Designing a nanobody against an Alistipes MBL fold metallo-hydrolase

Target, an MBL fold metallo-hydrolase from Alistipes: MKLHVISSSSAGNCYVLESEASALVIECGASPETMFARTGIDARKFVGAVVTHEHGDHAAHIGKYADRAIDVYASRGTLAACHIDKAYRAHALRPMQSVTVGDFVVRAFDVKHDAAEPFGYIIEHEECGKVLFATDTHFIRYNFKSLRLNHILIEANYSQEELDDNIARGAMNPAQAARVRTSHLSIDAACDMVKANETAELSTVVLLHLSNANSLADAFAAQMRKTARFARVFVADKGLIVELNKSEI

Starting nanobody, numbered sequentially along the chain: QVQLQESGGGLVQPGGSLRLSCAASGLTDDVYLMGWFRQAPGKEREFVAMIFLSSGTADYADSVKGRFTISRDNGKNTVYLQMDSLKPEDTAVYYCAANNGLAFVPIDTPEGYSWGQGTQVTVSS

Predicted structure:
């Protein structure tokens, strides 16, 4: 299983899980044309796309994926906010619902974010095991330790230190900082979540959606490496490809 | 074994304030989340507030947002619940909670926690 990072920023988010037989899109923040060009994956391999919420950096191209015969999966609230809820290729999920998407099993869970009905996902495939995908939330309200996750793809948008420094130098006012803290995971909160859910099966952590203004990629990766006992740590960057295996042993 | 000792409950008039404390002992590396639930007579135990011990990130039930504040001390052994603008509807037994490593349950439900004995908060009309 390969994870392809198309983009992971406020300008757009798009990822692809590629198996031998199939591919699943995560987030529609990049166009299908950009995604095909960067991955080189045969369009016939794509079995679907999952979308967390309607914000443009996650969902701007959702309709284009459907037009390319890639079925889209999200909450009913997200599909309605994107004006695609009645499309033949749009599939509404409920919280805690599992669906089969080709050879993937996708389970939605609710998160807290300033959106109509935002989700995170547990994605399972024979090649990689269990993948948690969570972004654009200040707080993950579930414990996943019994699932024995193999890979965690999690937002690490800011650090409190960088946020405070930007306030002190006048680059950000307290109201802007409060919105960041209520809408996104800090690196500290991401580390807490990984530590809380870590088992010997966890082999990969990928940090997502780093803020250009309020993050330091190398420092965040180093902090997560101190937390994650068994896992390799990556920062999602344009063009990154990561092998996702069930277990190192 | 995590042991939780609550204090600060009592009787208060509507619009008043109380501060609950929860002292924890026997914290292990597996304990990362502490908070408060409450139970009114004839009702189920409901979520009030939760805090990550390392980051200080907090979350609240909608019914208490803007009125209640959860915090922790520097040692991360004690969690506080500052309750302002108290209403008769806030009358309940308040329980301190710490995660106990149970799996795949919502953190805003009663499953997956070790509990204190509870402290009574009564808001008299």
């Amino acid at each position: 299983m390969k994870l392809h990072v198309i983009s992971s920023s406020s300008a757009g988010n798009c990822y692809v899980l590629e198996s031998e037989a199939s591919a699943l899109v995560i987030e529609c923040g990049a166009s299908p044309e950009t995604m095909f060009a960067r991955t080189g994956i045969d369009a016939r391999k794509f079995v679907g796309a999952v979308v967390t919420h309607e914000h443009g950096d996650h969902a701007a191209h959702i309709g284009k994926y459907a037009d390319r015969a890639i079925d889209v999966y999200a909450s009913r609230g997200t599909l309605a906010a994107c004006h695609i809820d009645k499309a033949y290729r749009a599939h509404a999920l409920r919280p805690m619902q599992s669906v089969t998407v080709g050879d993937f099993v996708v389970r939605a869970f609710d998160v807290k974010h300033d959106a109509a009905e935002p989700f995170g996902y547990i994605i399972e495939h024979e090649e990689c095991g269990k993948v948690l995908f969570a972004t654009d939330t200040h707080f993950i309200r579930y414990n996943f330790k019994s699932l024995r996750l193999n890979h965690i793809l999690i937002e690490a948008n800011y650090s409190q230190e960088e946020l405070d420094d930007n306030i002190a130098r006048g680059a950000m006012n307290p109201a802007q900082a409060a919105r960041v803290r209520t809408s996104h995971l800090s690196i500290d909160a991401a580390c807490d979540m990984v530590k809380a859910n870590e088992t010997a099966e966890l082999s990969t952590v990928v940090l997502l959606h780093l803020s250009n203004a309020n993050s330091l990629a190398d420092a965040f990766a180093a902090q997560m490496r101190k937390t994650a006992r068994f896992a390799r740590v990556f920062v999602a960057d344009k063009g990154l490809i990561v092998e996702l295996n069930k277990s190192e042993i | 074994q995590v042991q939780l000792q609550e204090s600060g409950g009592g009787l208060v008039q509507p619009g008043g304030s109380l501060r609950l404390s929860c002292a924890a002992s026997g914290l292990t590396d597996d304990v990362y989340l502490m908070g408060w639930f409450r139970q009114a007579p004839g009702k189920e135990r409901e979520f009030v507030a939760m805090i990550f011990l390392s980051s200080g990130t907090a979350d609240y039930a909608d019914s208490v947002k803007g009125r209640f504040t959860i915090s922790r001390d520097n040692g991360k052994n004690t969690v506080y619940l500052q309750m302002d603008s108290l209403k008769p509807e806030d009358t309940a037994v308040y329980y301190c909670a710490a995660n106990n490593g149970l799996a795949f349950v919502p953190i805003d439900t009663p499953e997956g926690y070790s509990w204190g004995q509870g402290t009574q908060v009564t808001v008299s009309s």

All structures and effects on binding here are computed predictions, best read as reasonable guesses rather than measurements.

1. The binder's V105, in CDR3, only grazes target R141, Y142 and N143. What does V to P at position 105 do? Result: Predicted affinity falls, and the variant has no reliable pose. Proline restricts the backbone and lacks an amide hydrogen, so it may disturb a stretch where binder F104 and I107 form backbone hydrogen bonds with the target.

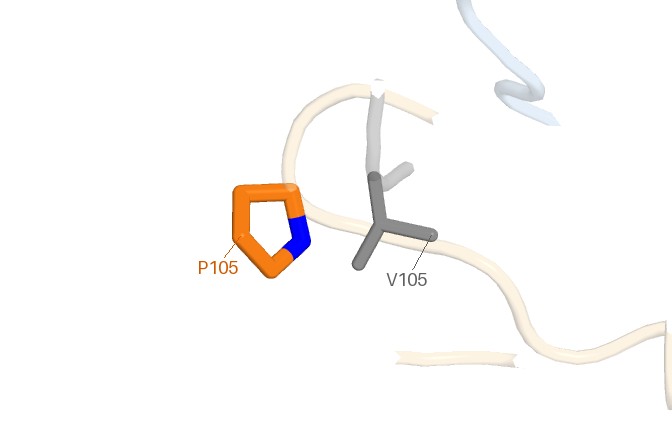
V to P at position 105, with no target residue near enough to draw; close-ups show old side chains in gray, new ones in orange and target residues in blue. Throughout, dashed lines are the polar contacts of just the one model drawn; the text counts only contacts that most of the models share.

2. Binder F52, in CDR2, rests against target F139 and D192, while P106, in CDR3, lies on target Y142. How does F to D at position 52 fare together with P to S at position 106? Result: The pair is predicted to be deleterious, and its placement is uncertain. A carboxylate beside target D192 could be repelled, though neither change is tested alone.

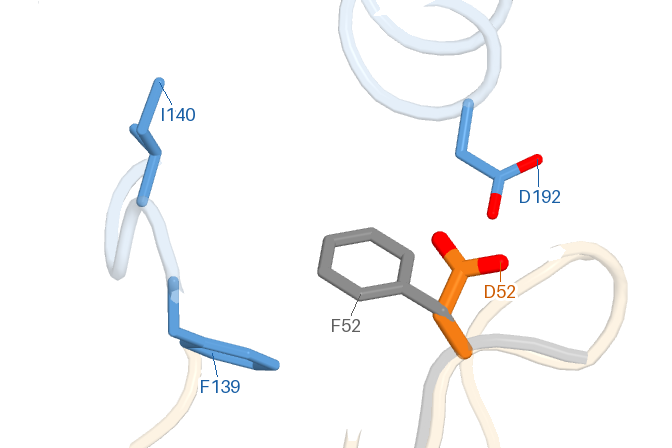
F to D at position 52, overlaid on the parent's pose, with target F139, I140 and D192.

3. Binder L33, in CDR1, brushes target F139, and D108, in CDR3, forms a salt bridge with target R141. What follows from L to F at position 33 and D to E at position 108? Result: The combination is predicted to be neutral, so the parent sequence stays. E108 keeps the salt bridge, F33 lightly touches target N143, and binder Y32 loses its hydrogen bond to N143. Position 108 apparently has room for the longer acid.

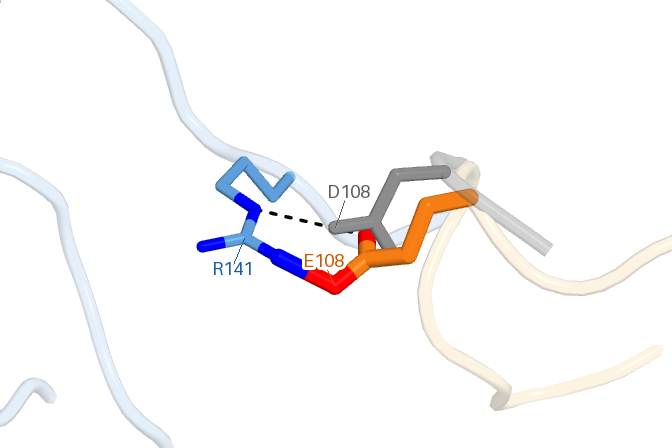
D to E at position 108, with target R141.

4. Binder D29, in CDR1, has no lasting target contact, whereas T57, in CDR2, sits against target F139. What is the effect of D to Q at position 29 with T to Y at position 57? Result: Predicted binding is weaker, with no dependable pose. Tyrosine may be too bulky for the space beside F139, but the other change could also contribute.

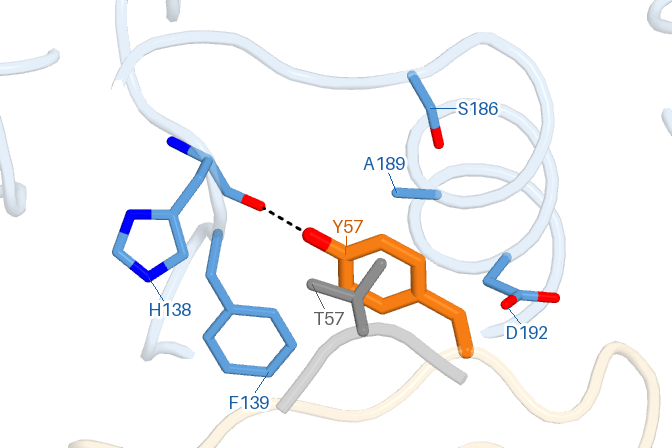
T to Y at position 57, with target H138, F139, S186, A189 and D192.

5. Binder A103, in CDR3, touches target S146, and F52 covers target F139 and D192. How does A to M at position 103 do alongside F to D at position 52? Result: This variant scores below the parent sequence and cannot be placed with confidence. Both variants carrying D52 have lost ground, which casts suspicion on the aspartate and leaves methionine's effect unknown.

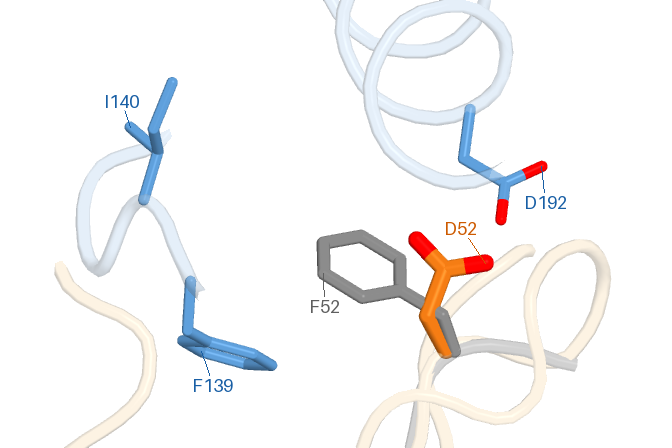
F to D at position 52, superimposed on the parent's pose, with target F139, I140 and D192.

6. Binder F52 adjoins the acidic target D192 as well as F139. What happens with the opposite charge, F to K at position 52? Result: The change is predicted to be harmful, and no clear pose emerges. Charge repulsion cannot explain this one. More likely, the surface of target F139 is better matched by a largely nonpolar side chain.

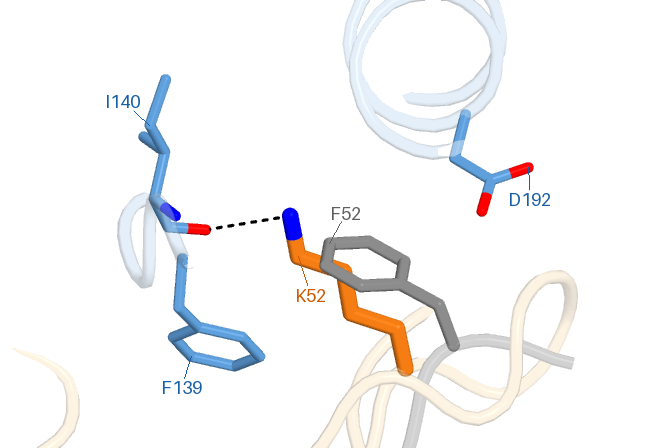
F to K at position 52, with target F139, I140 and D192.

7. Target F139 is contacted lightly by binder L33 and more fully by F52, which also meets target D192. What comes of L to R at position 33 with F to S at position 52? Result: Predicted affinity falls, and the pose is unresolved. Both changes trade nonpolar surface near F139 for polar groups, and either could be responsible.

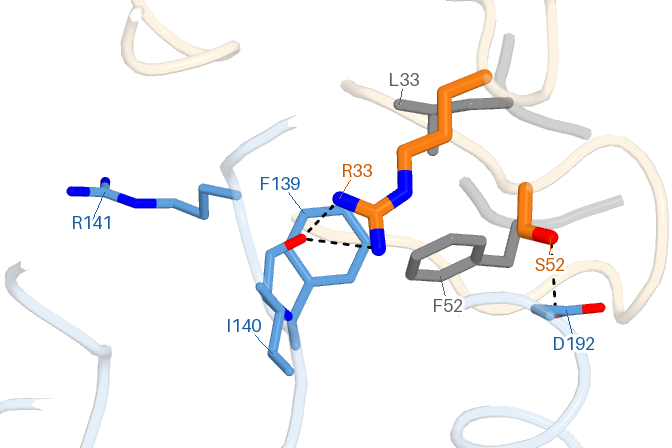
F to S at position 52 and L to R at position 33, with target F139, I140, R141 and D192.

8. In CDR1, binder D30 forms a salt bridge with target K145, and Y32 hydrogen-bonds to target N143 while leaning on A196. How do D to A at position 30 and Y to F at position 32 fare? Result: Together they are predicted to be harmless, with no gain, and are not kept. The salt bridge and hydrogen bond disappear, while F32 still meets A196. Those polar contacts seem to add little, perhaps because water competes for them.

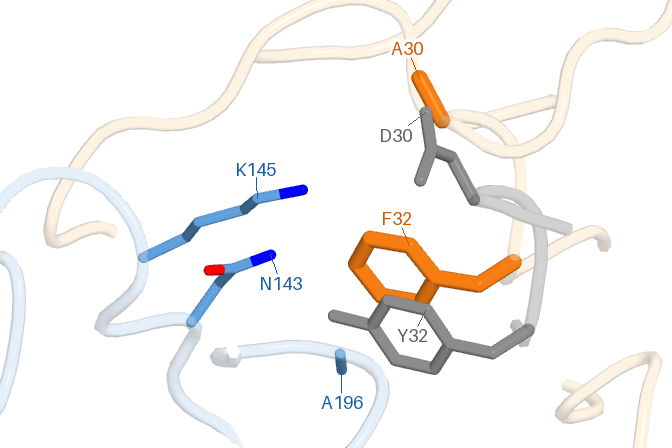
Y to F at position 32 and D to A at position 30, with target N143, K145 and A196.

9. Binder F52 lies against target F139 and D192, and V105 skims target R141, Y142 and N143. What about F to P at position 52 with V to A at position 105? Result: Predicted binding is about the same, and the parent sequence remains, but the pose shifts. P52 still contacts F139, and A105 grazes R141 and Y142. Binder Y32 trades its hydrogen bond to N143 for bonds to the backbone of target I140 and Y142, and L33 settles on R141. Binder S55 loses its hydrogen bond to D192, and I107 its backbone bond to R141. Gains may offset losses, with nonpolar proline standing in for the aromatic ring.

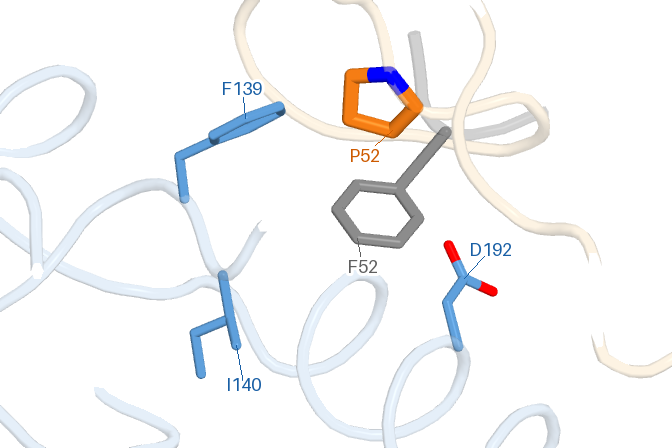
F to P at position 52, with target F139, I140 and D192.

10. Binder F52 meets target F139 and D192, and P106 meets target Y142. What is the outcome of F to Y at position 52 with P to A at position 106? Result: Predicted affinity rises, and this variant becomes the parent sequence. Y52 and A106 touch the same residues as their predecessors, so the contacts do not explain the gain, and neither change can take sole credit.

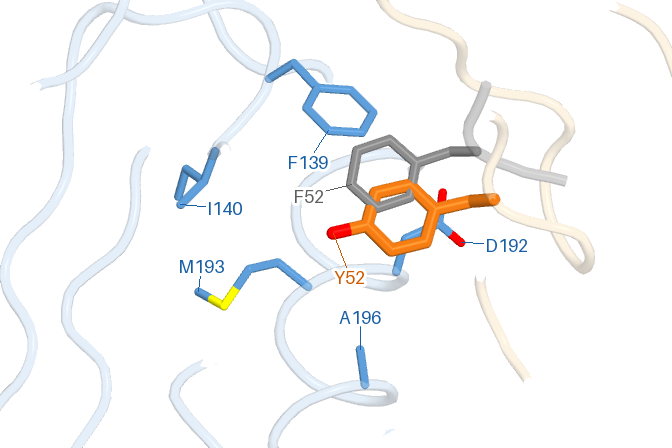
F to Y at position 52, with target F139, I140, D192, M193 and A196.

11. Binder S55, in CDR2, hydrogen-bonds to target D192, and A106 rests on target Y142. How does S to D at position 55 fare with A to Y at position 106? Result: The pair is predicted to be strongly deleterious and yields no trustworthy pose. Aspartate would put a negative charge beside D192, and tyrosine may crowd Y142. Either or both could be the cause.

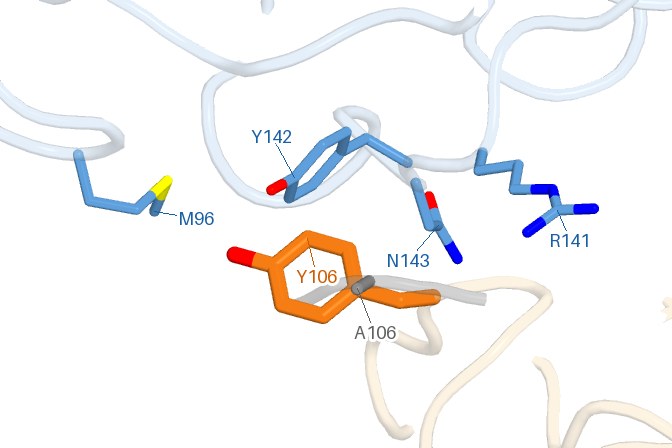
A to Y at position 106, laid onto the parent's pose, with target M96, R141, Y142 and N143.

12. Binder Y32 hydrogen-bonds to target N143 and contacts A196. What does Y to H at position 32 do? Result: The change is predicted to be beneficial and is carried forward. H32 lies against target K195 and A196 without the bond to N143, and binder D62, in the framework, loses a salt bridge to target K112. The smaller ring may fit better against this helical part of the target.

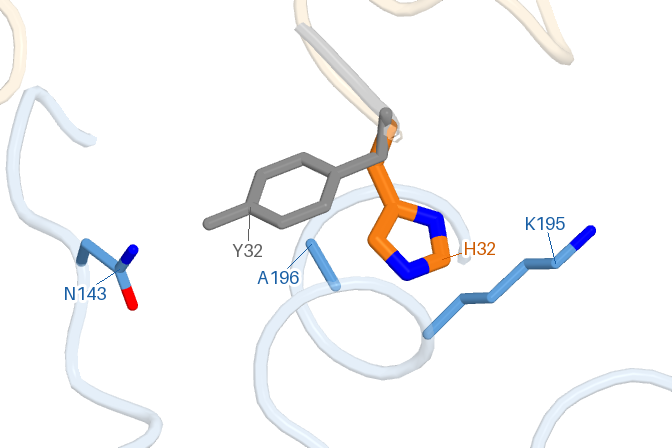
Y to H at position 32, with target N143, K195 and A196.

13. In the parent sequence, CDR2 residue D59 hydrogen-bonds to target H138, touches F139 and forms a salt bridge with R141. What is the effect of D to N at position 59? Result: Predicted binding is far weaker, and the binder has no settled pose. Asparagine is nearly the same size but uncharged, so the carboxylate's pairing with R141, and perhaps H138, is probably what matters.

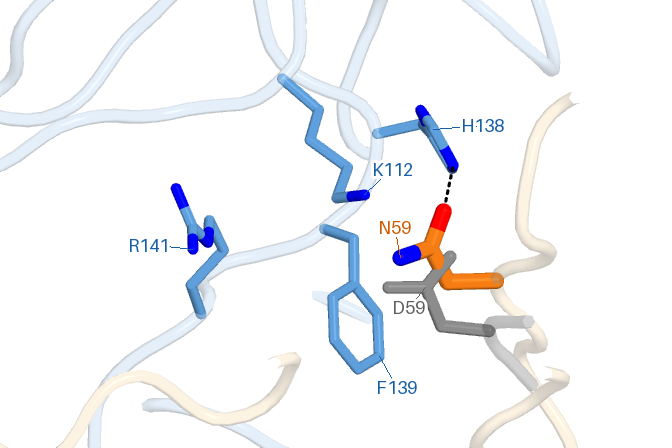
D to N at position 59, with target K112, H138, F139 and R141.

14. Binder D30 pairs with target K145, while D59 engages target H138, F139 and R141. What happens when D to E at position 30 accompanies D to N at position 59? Result: The variant scores far below the parent sequence, again without a reliable pose. N59 alone is enough for a loss of this size, so little can be learned about E30 except that it brings no rescue.

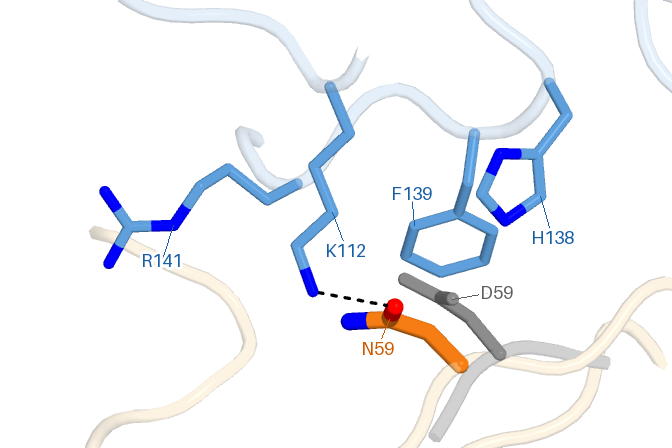
D to N at position 59, shown beside target K112, H138, F139 and R141.

15. In CDR3, binder L102 only brushes target N143 and S146, while D108 lies against target R141 and forms a salt bridge with it. How do L to S at position 102 and D to T at position 108 fare? Result: Predicted affinity rises sharply, and both changes are kept. S102 contacts target K145 and hydrogen-bonds through its backbone to S146. T108 stays against R141 without the salt bridge. Binder D62 regains its salt bridge to K112, while S54 and T57 lose hydrogen bonds to D192. The small serine may let CDR3 sit closer to the target, though the two changes are not tested separately.

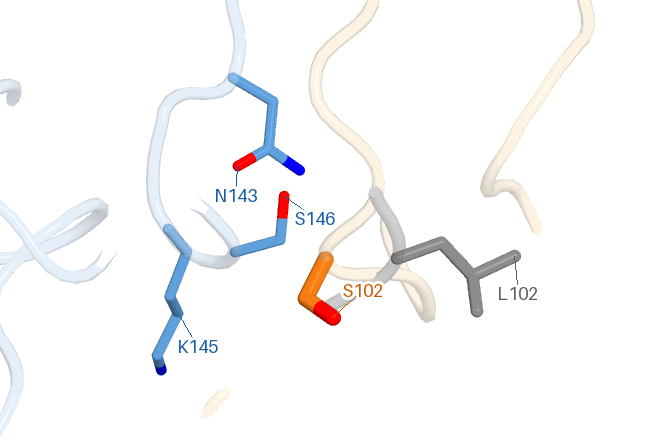
L to S at position 102, with target N143, K145 and S146.

This last variant is the best overall, with a confidently modelled interface and far stronger predicted binding than the starting nanobody. It carries the new residues H32, Y52, S102, A106 and T108.

Final sequence: QVQLQESGGGLVQPGGSLRLSCAASGLTDDVHLMGWFRQAPGKEREFVAMIYLSSGTADYADSVKGRFTISRDNGKNTVYLQMDSLKPEDTAVYYCAANNGSAFVAITTPEGYSWGQGTQVTVSS

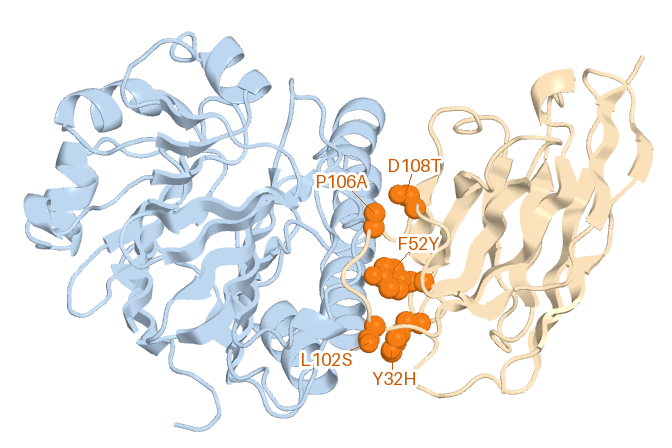
The final complex, with the target in pale blue, the binder in pale orange and side chains that differ from the start as orange spheres.

The predictions favor a binder that grips the target loop from H138 to F144 and the helical residues nearby. In CDR3, binder F104 lies among target M96, R107, I122, Y142, F144 and L147, and binder I107 covers target F139, R141 and Y142. Neither was varied, so the case for large hydrophobic side chains there rests on the modelled structure. Backbone hydrogen bonds from binder G101, S102, F104, V105 and I107 fasten the loop to target R141, N143 and S146. The favored design pairs serine at 102 with threonine at 108, and has a small alanine at 106.

Elsewhere on the binder, the predictions favor aspartate at 59 facing target R141 and H138, a largely nonpolar ring at 52 against F139, and histidine at 32 against K195 and A196. The salt bridges from binder positions 30 and 108 appear dispensable. The clearest changes to avoid are asparagine at 59, lysine at 52 and proline at 105. Acids at 52 or 55 near target D192, serine at 52, arginine at 33 and tyrosine at 57 or 106 are also suspect, although each was tried only alongside another change.